Nanobody variants against an archaeal HicA family toxin

The surface that this nanobody covered in the models spanned a helical face, a neighbouring patch of strands and nearby loops. It belonged to an archaeal HicA family toxin from a type II toxin-antitoxin system. All structures were computer-generated, and effects on binding were predicted from those interfaces rather than measured.

Target sequence: MRVYLKTNLKMNRRNLKAIKVVKALEKMGCILVRQTDHGVIVENPKNKKSTNVPTHRDILAVWIYNNIIRQLEIDKEELEQYL

Starting nanobody: QLQLVESGGGLVQAGGSMRLSCAASGFISDFNMGWHRQAPGKQRELVAKIFLSLKTYDDSVKGRFTISRDNTKNTVYLQMNSLKVEDTAVYYCAAERTSGAVKRTYWGQGTQVTVSS

The two are predicted to dock like this:
């Protein structure tokens, strides 16, 4: 039986590196579509929703991170397992 | 200062294959890595680039060339199949850091690829 600890789902802000978030999105099954001057467009293949992750910044602001989750319509707790 | 060294170029018959390597002096996982080429009298043009899992190709090489990388070796590859005479060029490895308002690109010195009929 796998032990599930809620404290492992809570990320501090230092773990919100833009590259780490993109890698976690890929592990959830999201797809990288293209690069822009300011980031990378990521798509959730289950619903075809997409958003930009601003990889030109090292650390994502919490509101940007939450907006990515909202726009892709993905589960925050599941994403944070991969961070 | 990131340094890039290309290898693997040379002479090959049309229809043949060749693999180029680009060894980097440091970690490349956060860079846009790419291959460009320049034929005599022409502007340098993008051939392929890789960022994380995202690979992008010029239309003239789609289906024939594959870019890849090995982050443990800090090396980027270009597998070139079904080579044509028009692929003849100097091929340059490029690394572009993704952060910052102004993108800085590091270049290798190039490796010659010559495709003969």
């Amino acid at each position: 039986m796998r032990v599930y600890l809620k404290t492992n789902l809570k990320m501090n802000r230092r773990n919100l590196k833009a590259i780490k978030v993109v890698k976690a999105l890929e592990k959830m099954g999201c797809i990288l579509v293209r690069q822009t001057d300011h980031g990378v467009i990521v798509e959730n293949p289950k619903n075809k929703k997409s958003t930009n992750v601003p990889t030109h910044r090292d650390i994502l602001a919490v509101w940007i991170y939450n907006n990515i989750i909202r726009q892709l319509e993905i589960d925050k707790e599941e994403l944070e397992q991969y961070l | 200062q990131l340094q890039l060294v290309e290898s693997g170029g040379g002479l090959v018959q049309a229809g043949g294959s060749m693999r180029l390597s680009c060894a980097a002096s440091g970690f490349i996982s956060d860079f846009n890595m790419g291959w460009h080429r320049q034929a005599p009298g022409k502007q340098r043009e993008l051939v392929a680039k890789i960022f994380l899992s995202l690979k992008t190709y010029d239309d003239s090489v789609k289906g024939r060339f594959t870019i890849s990388r090995d982050n443990t070796k800090n090396t980027v590859y270009l597998q070139m199949n079904s080579l044509k005479v028009e692929d003849t060029a100097v091929y340059y490895c490029a690394a572009e850091r993704t952060s910052g308002a102004v993108k800085r690109t590091y270049w290798g010195q190039g490796t010659q690829v010559t495709v003969s009929s």

Residues are numbered sequentially along each chain, not by an antibody scheme. At the start, the binder's CDR2 supplied most of the contacts: Phe51, Leu52 and Leu54 lay against the target's helix and strands, and Ser53 hydrogen-bonded to target Glu26. Asn32 in CDR1 bonded to target Gln35, while Gly100 in CDR3 paired its backbone with that of target His56. Each mutant was made from the best design so far, called the incumbent, and compared with it.

1. S53R came out behind the starting design in the prediction. The binder's Ser53 had hydrogen-bonded to Glu26 on the target helix, and with arginine there the nanobody could not be placed reliably. Arginine can pair with glutamate in principle, but it may have been too long for a spot that a small hydroxyl already bridged.

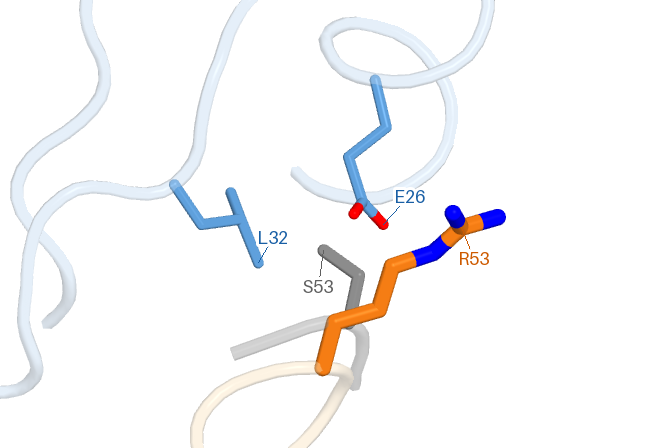
The S53R edit is shown with the old side chain in gray, the new one in orange, and target Glu26 and Leu32 in blue. These views use one predicted model apiece and draw its polar contacts as dashes; the discussion ignores those that don't recur across predictions.

2. N32R+F51Y fell behind as well. In the incumbent, Asn32 had bonded to target Gln35, and Phe51 had rested against target Ile19, Gln35 and Val40. The mutant gave no dependable model of the complex. Both edits added bulk near target Gln35, so crowding was plausible, but neither could be singled out.

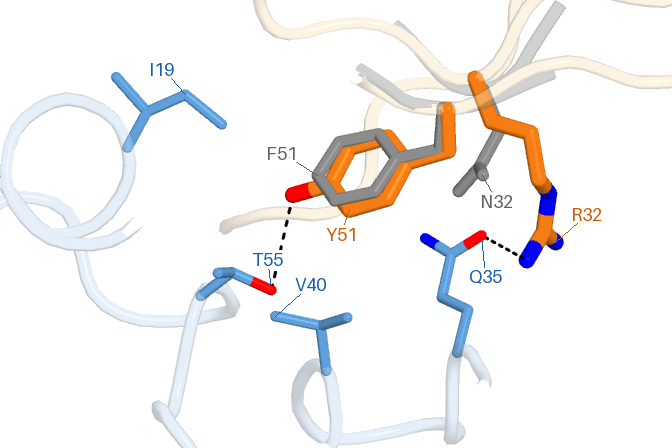
N32R+F51Y is shown beside target Ile19, Gln35, Val40 and Thr55.

3. With S53V+L54Y, the prediction put the mutant far behind, and its position on the target was uncertain. Valine lacked the hydroxyl that the binder's Ser53 had offered to target Glu26. Tyrosine put a larger ring where the binder's Leu54 had lain along the target strand from Leu32 to Gln35. Either change might have caused the drop.

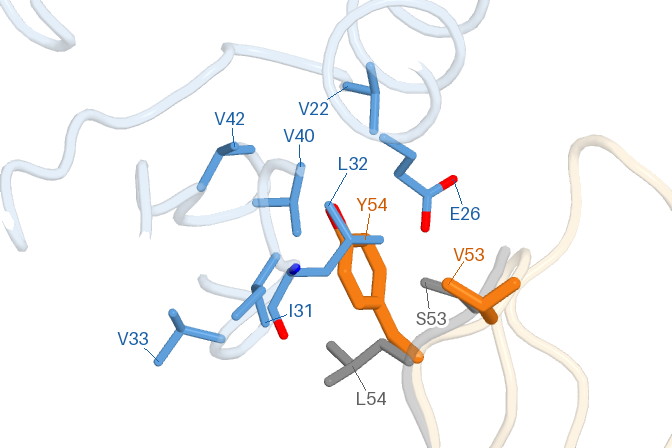
S53V+L54Y is laid onto the earlier design's pose, near target residues including Val22, Glu26, Leu32 and Val33.

4. N32S finished about level with the incumbent and was not kept. The binder's hydrogen bond to target Gln35 gave way to a faint contact from the shorter serine. That this cost so little suggested that the asparagine's bond was not a major support of the modelled interface.

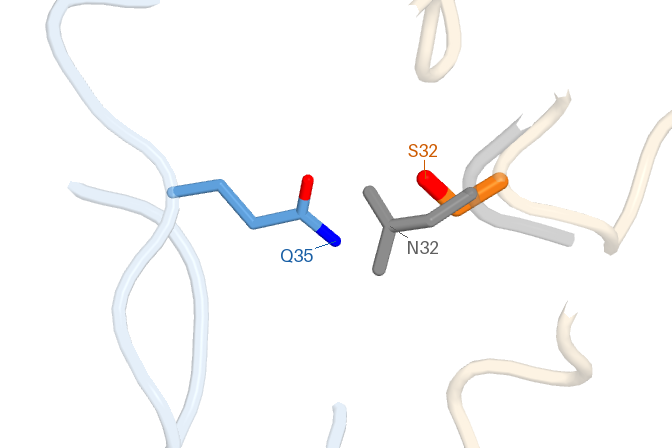
N32S is shown next to target Gln35.

5. D30I+L52Q landed far behind in the prediction, with no trustworthy docking. The binder's Asp30 had only grazed target Ile19, whereas its Leu52 had nestled among target Ile19, Val22, Lys23 and Leu32. A polar amide in that largely nonpolar patch was the likelier problem, although the edits were not tested apart.

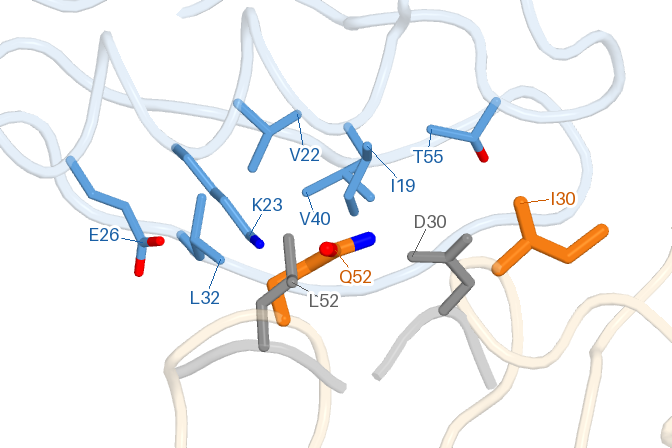
D30I+L52Q is shown with target residues including Ile19, Val22, Lys23 and Leu32.

6. F51I+T98Y trailed the incumbent by a wide margin. The binder lost the ring that had lain against target Ile19, Gln35 and Val40, and gained one where Thr98 had lightly brushed target Thr55 and His56. The resulting complex was too uncertain to show which change mattered.

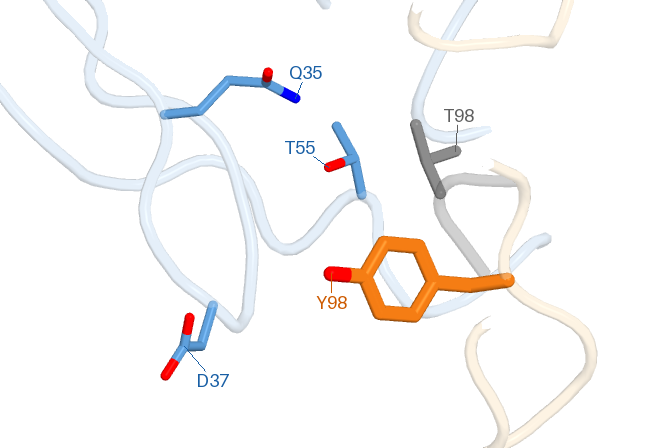
The T98Y edit of this mutant is laid onto the earlier design's pose, with target Gln35, Asp37 and Thr55.

7. T98Y alone came out ahead in the prediction and became the incumbent. Where threonine had made only glancing contact, the tyrosine settled against target Thr55, His56 and Arg57. Other parts of CDR3 engaged too: the backbone of binder Gly100 now hydrogen-bonded to target Asp58, including its backbone, and binder Ala101 met target Arg57. The gain probably reflected a better seating of CDR3 on this target loop. The result also pointed to F51I as the harmful edit in the previous mutant.

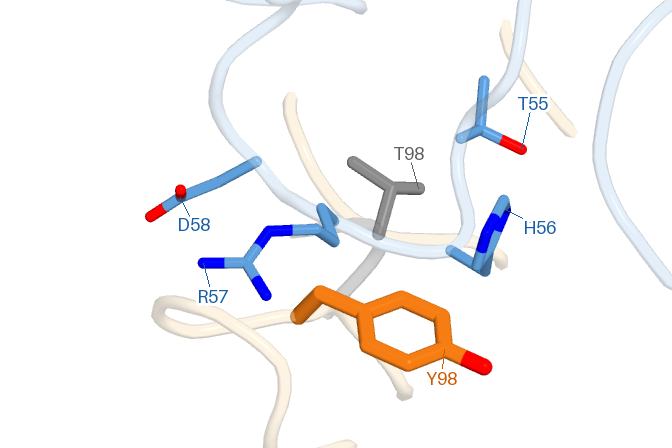
T98Y is shown with the old binder laid onto the new pose, beside target Thr55, His56, Arg57 and Asp58.

8. F51Q dropped far behind the new incumbent. The binder's Phe51 had by now been in contact with target Thr55 as well as Ile19, Gln35 and Val40, and glutamine left no credible arrangement of the complex. This single edit suggested that the site needed a nonpolar side chain, since burying an amide against isoleucine and valine leaves its hydrogen-bonding groups unsatisfied.

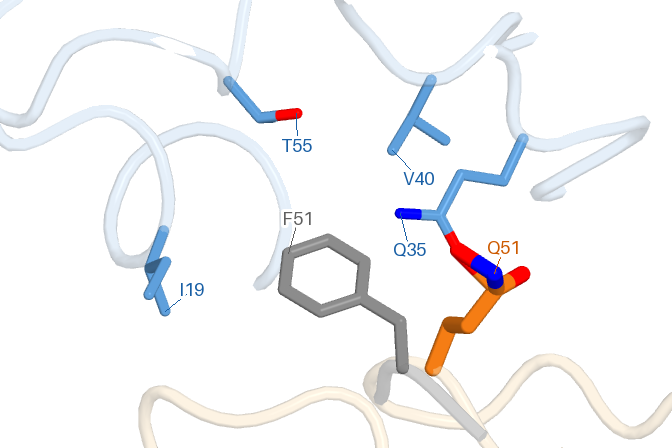
F51Q is shown among target Ile19, Gln35, Val40 and Thr55.

9. For F51V+A101S, the predicted result was a long way behind, and the binder found no settled position. Valine was nonpolar but much smaller than the binder's Phe51 and, like isoleucine, branched next to the backbone, so it may have fitted poorly against target Ile19. Serine also added a hydroxyl where binder Ala101 had leaned on target Arg57, and its share of the loss was unknown.

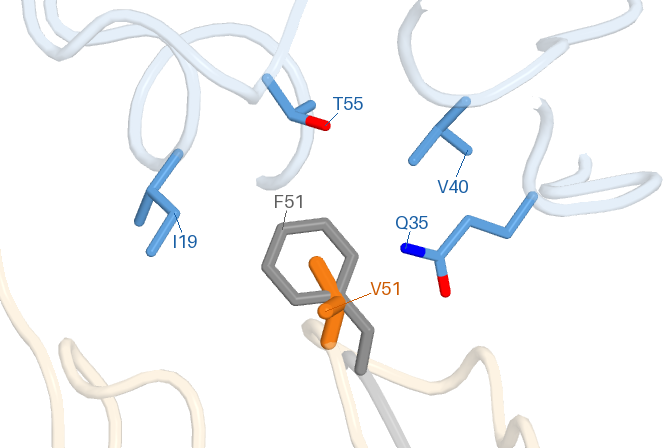
The F51V edit is shown with target Ile19, Gln35, Val40 and Thr55.

10. I50P came out far behind. The binder's Ile50 had scarcely reached target Gln35, so losing that contact hardly explained why the mutant could not be docked with confidence. Proline restricts the backbone and removes its amide hydrogen, and it probably distorted the adjoining CDR2 stretch from Phe51 to Leu54.

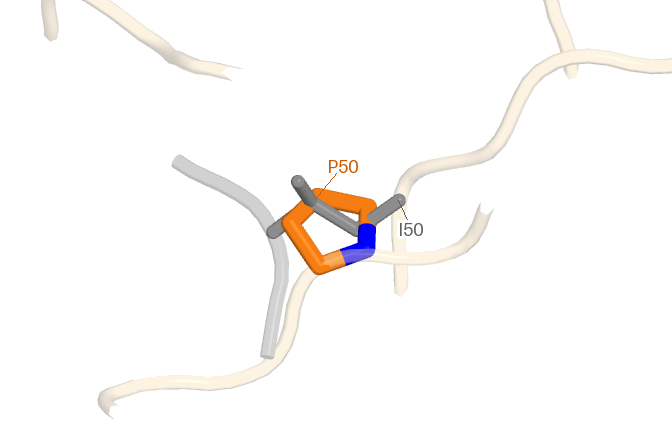
I50P is shown in close-up, with no target residue near enough to be drawn.

11. F51Q+L54E also ended far behind in the prediction, without a reliable complex. Glutamine at binder position 51 had already caused a large drop by itself. Glutamate put a charge where binder Leu54 had covered the target strand from Leu32 to Gln35, which seemed unfavorable, but any added cost could not be separated out.

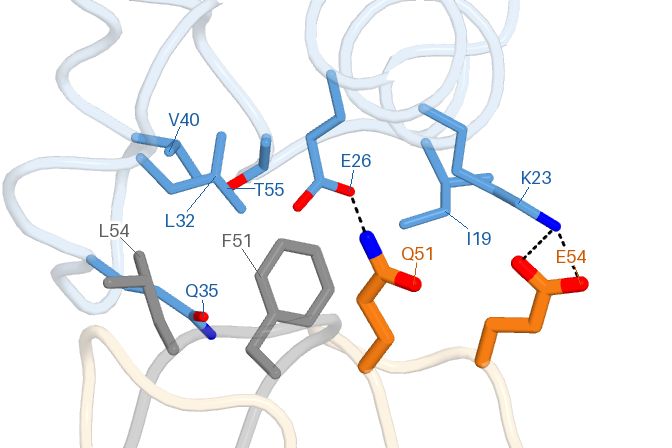
F51Q+L54E is shown with target residues including Ile19, Leu32, Gln35 and Val40.

12. L54Y+Y98T left the design far behind the incumbent. The binder's Tyr54 lay along the same target residues as leucine had, Leu32 to Gln35, while Thr98 went back to skimming target Thr55 and His56. Binder Gly100 lost its bonds to target Asp58 and binder Ala101 left target Arg57, although binder Ser99 gained contact with target His56. The loosened CDR3 probably contributed, but a cost from the tyrosine at position 54 could not be excluded.

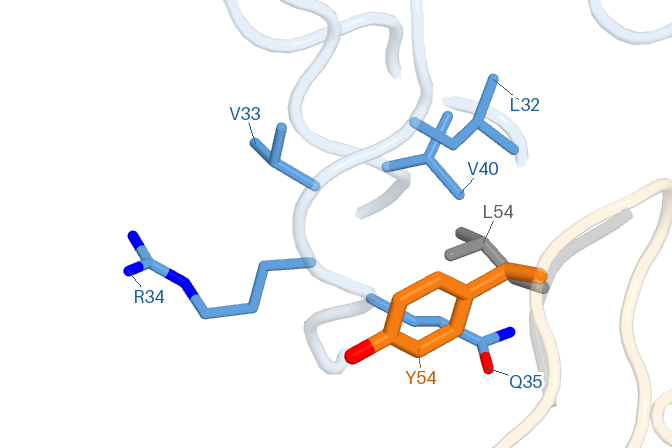
The L54Y edit is shown against target Leu32, Val33, Arg34, Gln35 and Val40.

13. D30W+Y98Q was predicted to be far behind. Tryptophan widened the reach of binder position 30 from target Ile19 alone to Ala18, Ile19 and Thr55, but glutamine kept only a slight touch on the target loop that Tyr98 had covered. Meanwhile binder Phe51 lost contact with target Ile19 and Val40, and binder Leu54 with target Val33. The new contacts at the edge apparently did not make up for a disturbed centre, whichever edit had disturbed it.

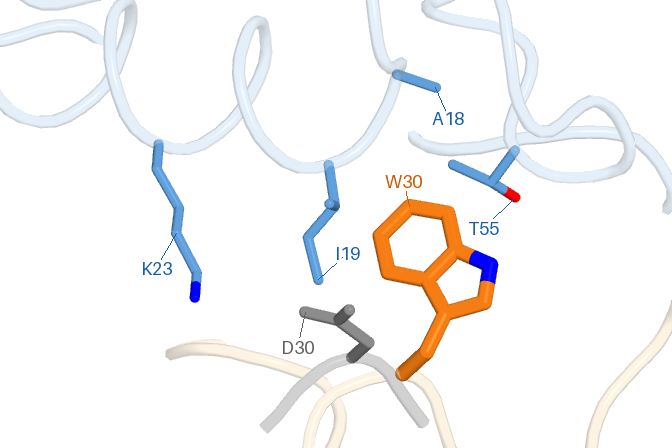
The D30W edit is shown near target Ala18, Ile19, Lys23 and Thr55.

14. N32T+F51L moved ahead in the prediction, and both edits were carried forward. The binder's Thr32 kept the hydrogen bond to target Gln35. Its Leu51 still sat against target Ile19 and Gln35 but no longer against Val40 or Thr55, so the contacts alone did not explain the gain. Leucine is nonpolar and branches farther from the backbone than isoleucine or valine, which might have let it fit where they seemed not to. Neither edit was tried alone, so the credit belonged to the pair.

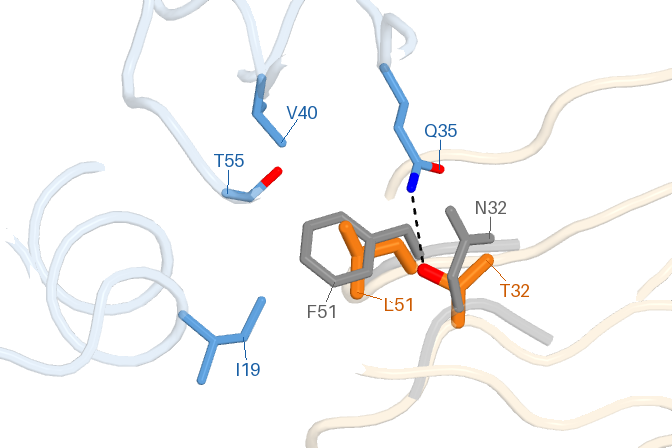
N32T+F51L is shown with target Ile19, Gln35, Val40 and Thr55.

15. L52K fell far behind, and the model could not settle on a placement. The binder's Leu52 had filled the patch formed by target Ile19, Val22, Lys23 and Leu32. Lysine probably failed because it brought a positive charge into nonpolar surroundings, next to the target's own Lys23. This agreed with the earlier loss by the mutant carrying glutamine here.

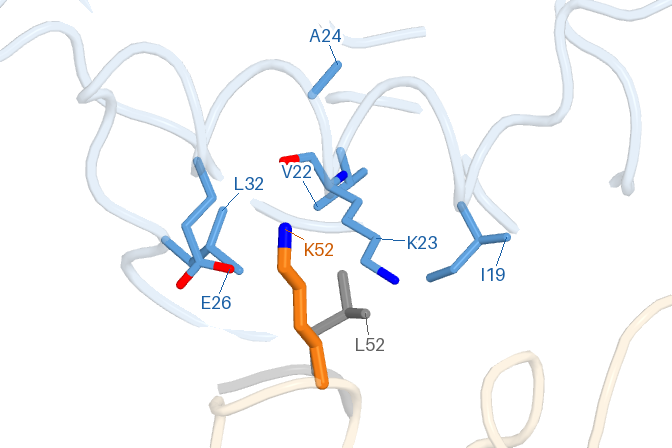
L52K is laid onto the earlier design's pose, near target residues including Ile19, Val22, Lys23 and Leu32.

16. Y98T+S99V came out ahead and took over as the incumbent. The binder gave up the tyrosine's contact with target His56, but this time Thr98 hydrogen-bonded to the backbone of target Thr55 and stayed against target Arg57. Binder Val99, like the serine before it, hardly met target Asp58. Threonine at position 98 had made only marginal contacts in earlier designs, so its value appeared to depend on context. Valine may have steadied CDR3, or the edits already made at positions 32 and 51 may have changed its seating, but no mutant isolated either effect.

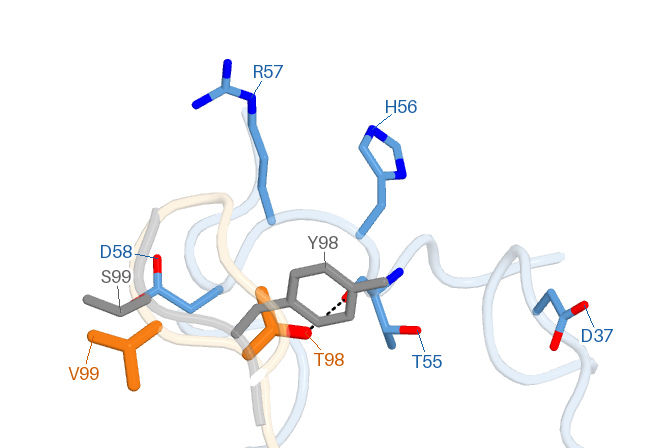
Y98T+S99V is shown beside target Asp37, Thr55, His56, Arg57 and Asp58.

17. K49Y+K103V finished far behind in the prediction and yielded no convincing complex. The binder's Lys49 had only brushed target Gln35, and its Lys103 target Asp37, so direct contacts did not account for so large a loss. Removing both positive charges, or disturbing the support for the binder's loops, might have been responsible.

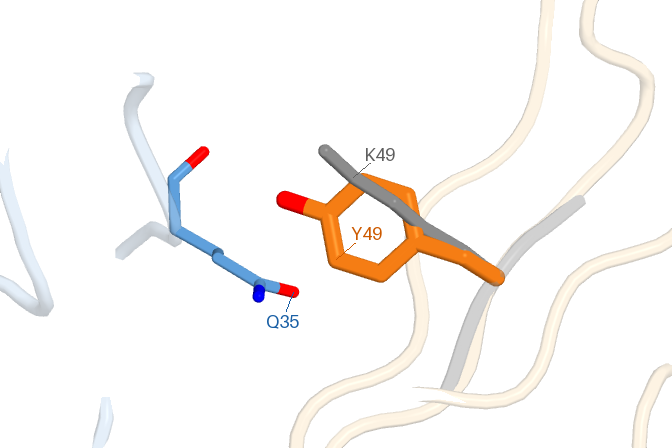
The K49Y edit is laid onto the earlier design's pose, next to target Gln35.

The best design overall was mutant 16, which differed from the start by N32T+F51L+S99V, position 98 having returned to threonine. It came out far ahead of the starting nanobody in the prediction, and its interface was modelled with confidence.

Final nanobody: QLQLVESGGGLVQAGGSMRLSCAASGFISDFTMGWHRQAPGKQRELVAKILLSLKTYDDSVKGRFTISRDNTKNTVYLQMNSLKVEDTAVYYCAAERTVGAVKRTYWGQGTQVTVSS

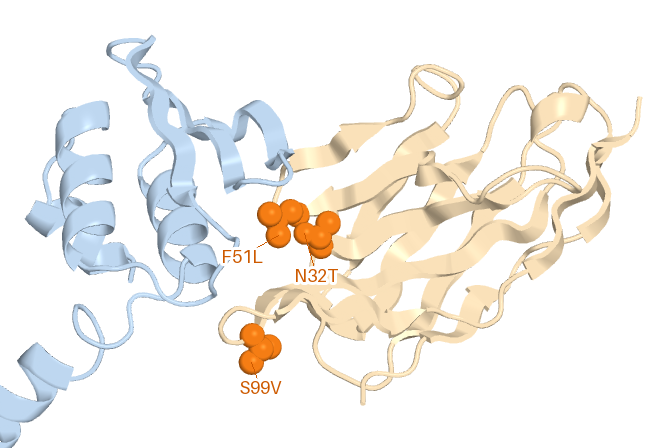
The whole final complex is shown with the target in pale blue, the binder in pale orange, and the side chains that differ from the start as orange spheres.

Against this target, the predictions favored a nonpolar CDR2 core: binder Leu51 on target Ile19 and Gln35, Leu52 between the target helix and Leu32, and Leu54 along the target strand. Small polar side chains accompanied it, with binder Ser53 bonding to target Glu26 and Thr32 to target Gln35, although position 32 tolerated losing its bond. Binder Asp30 rested on target Ile19. The favored CDR3 lay close to the target loop, with the backbone of binder Gly100 bonded to target Asp58 and binder Ala101 against target Arg57. Tyrosine at binder position 98 supported that arrangement, as did threonine in the design carrying Thr32, Leu51 and Val99.

The predictions disfavored glutamine or isoleucine at binder position 51, lysine at 52, arginine at 53 and proline at 50. On the weaker evidence of paired edits, they also argued against valine or tyrosine at 51, glutamine at 52, a charge or large ring at 54, tryptophan at 30, and replacing Lys49 and Lys103 together.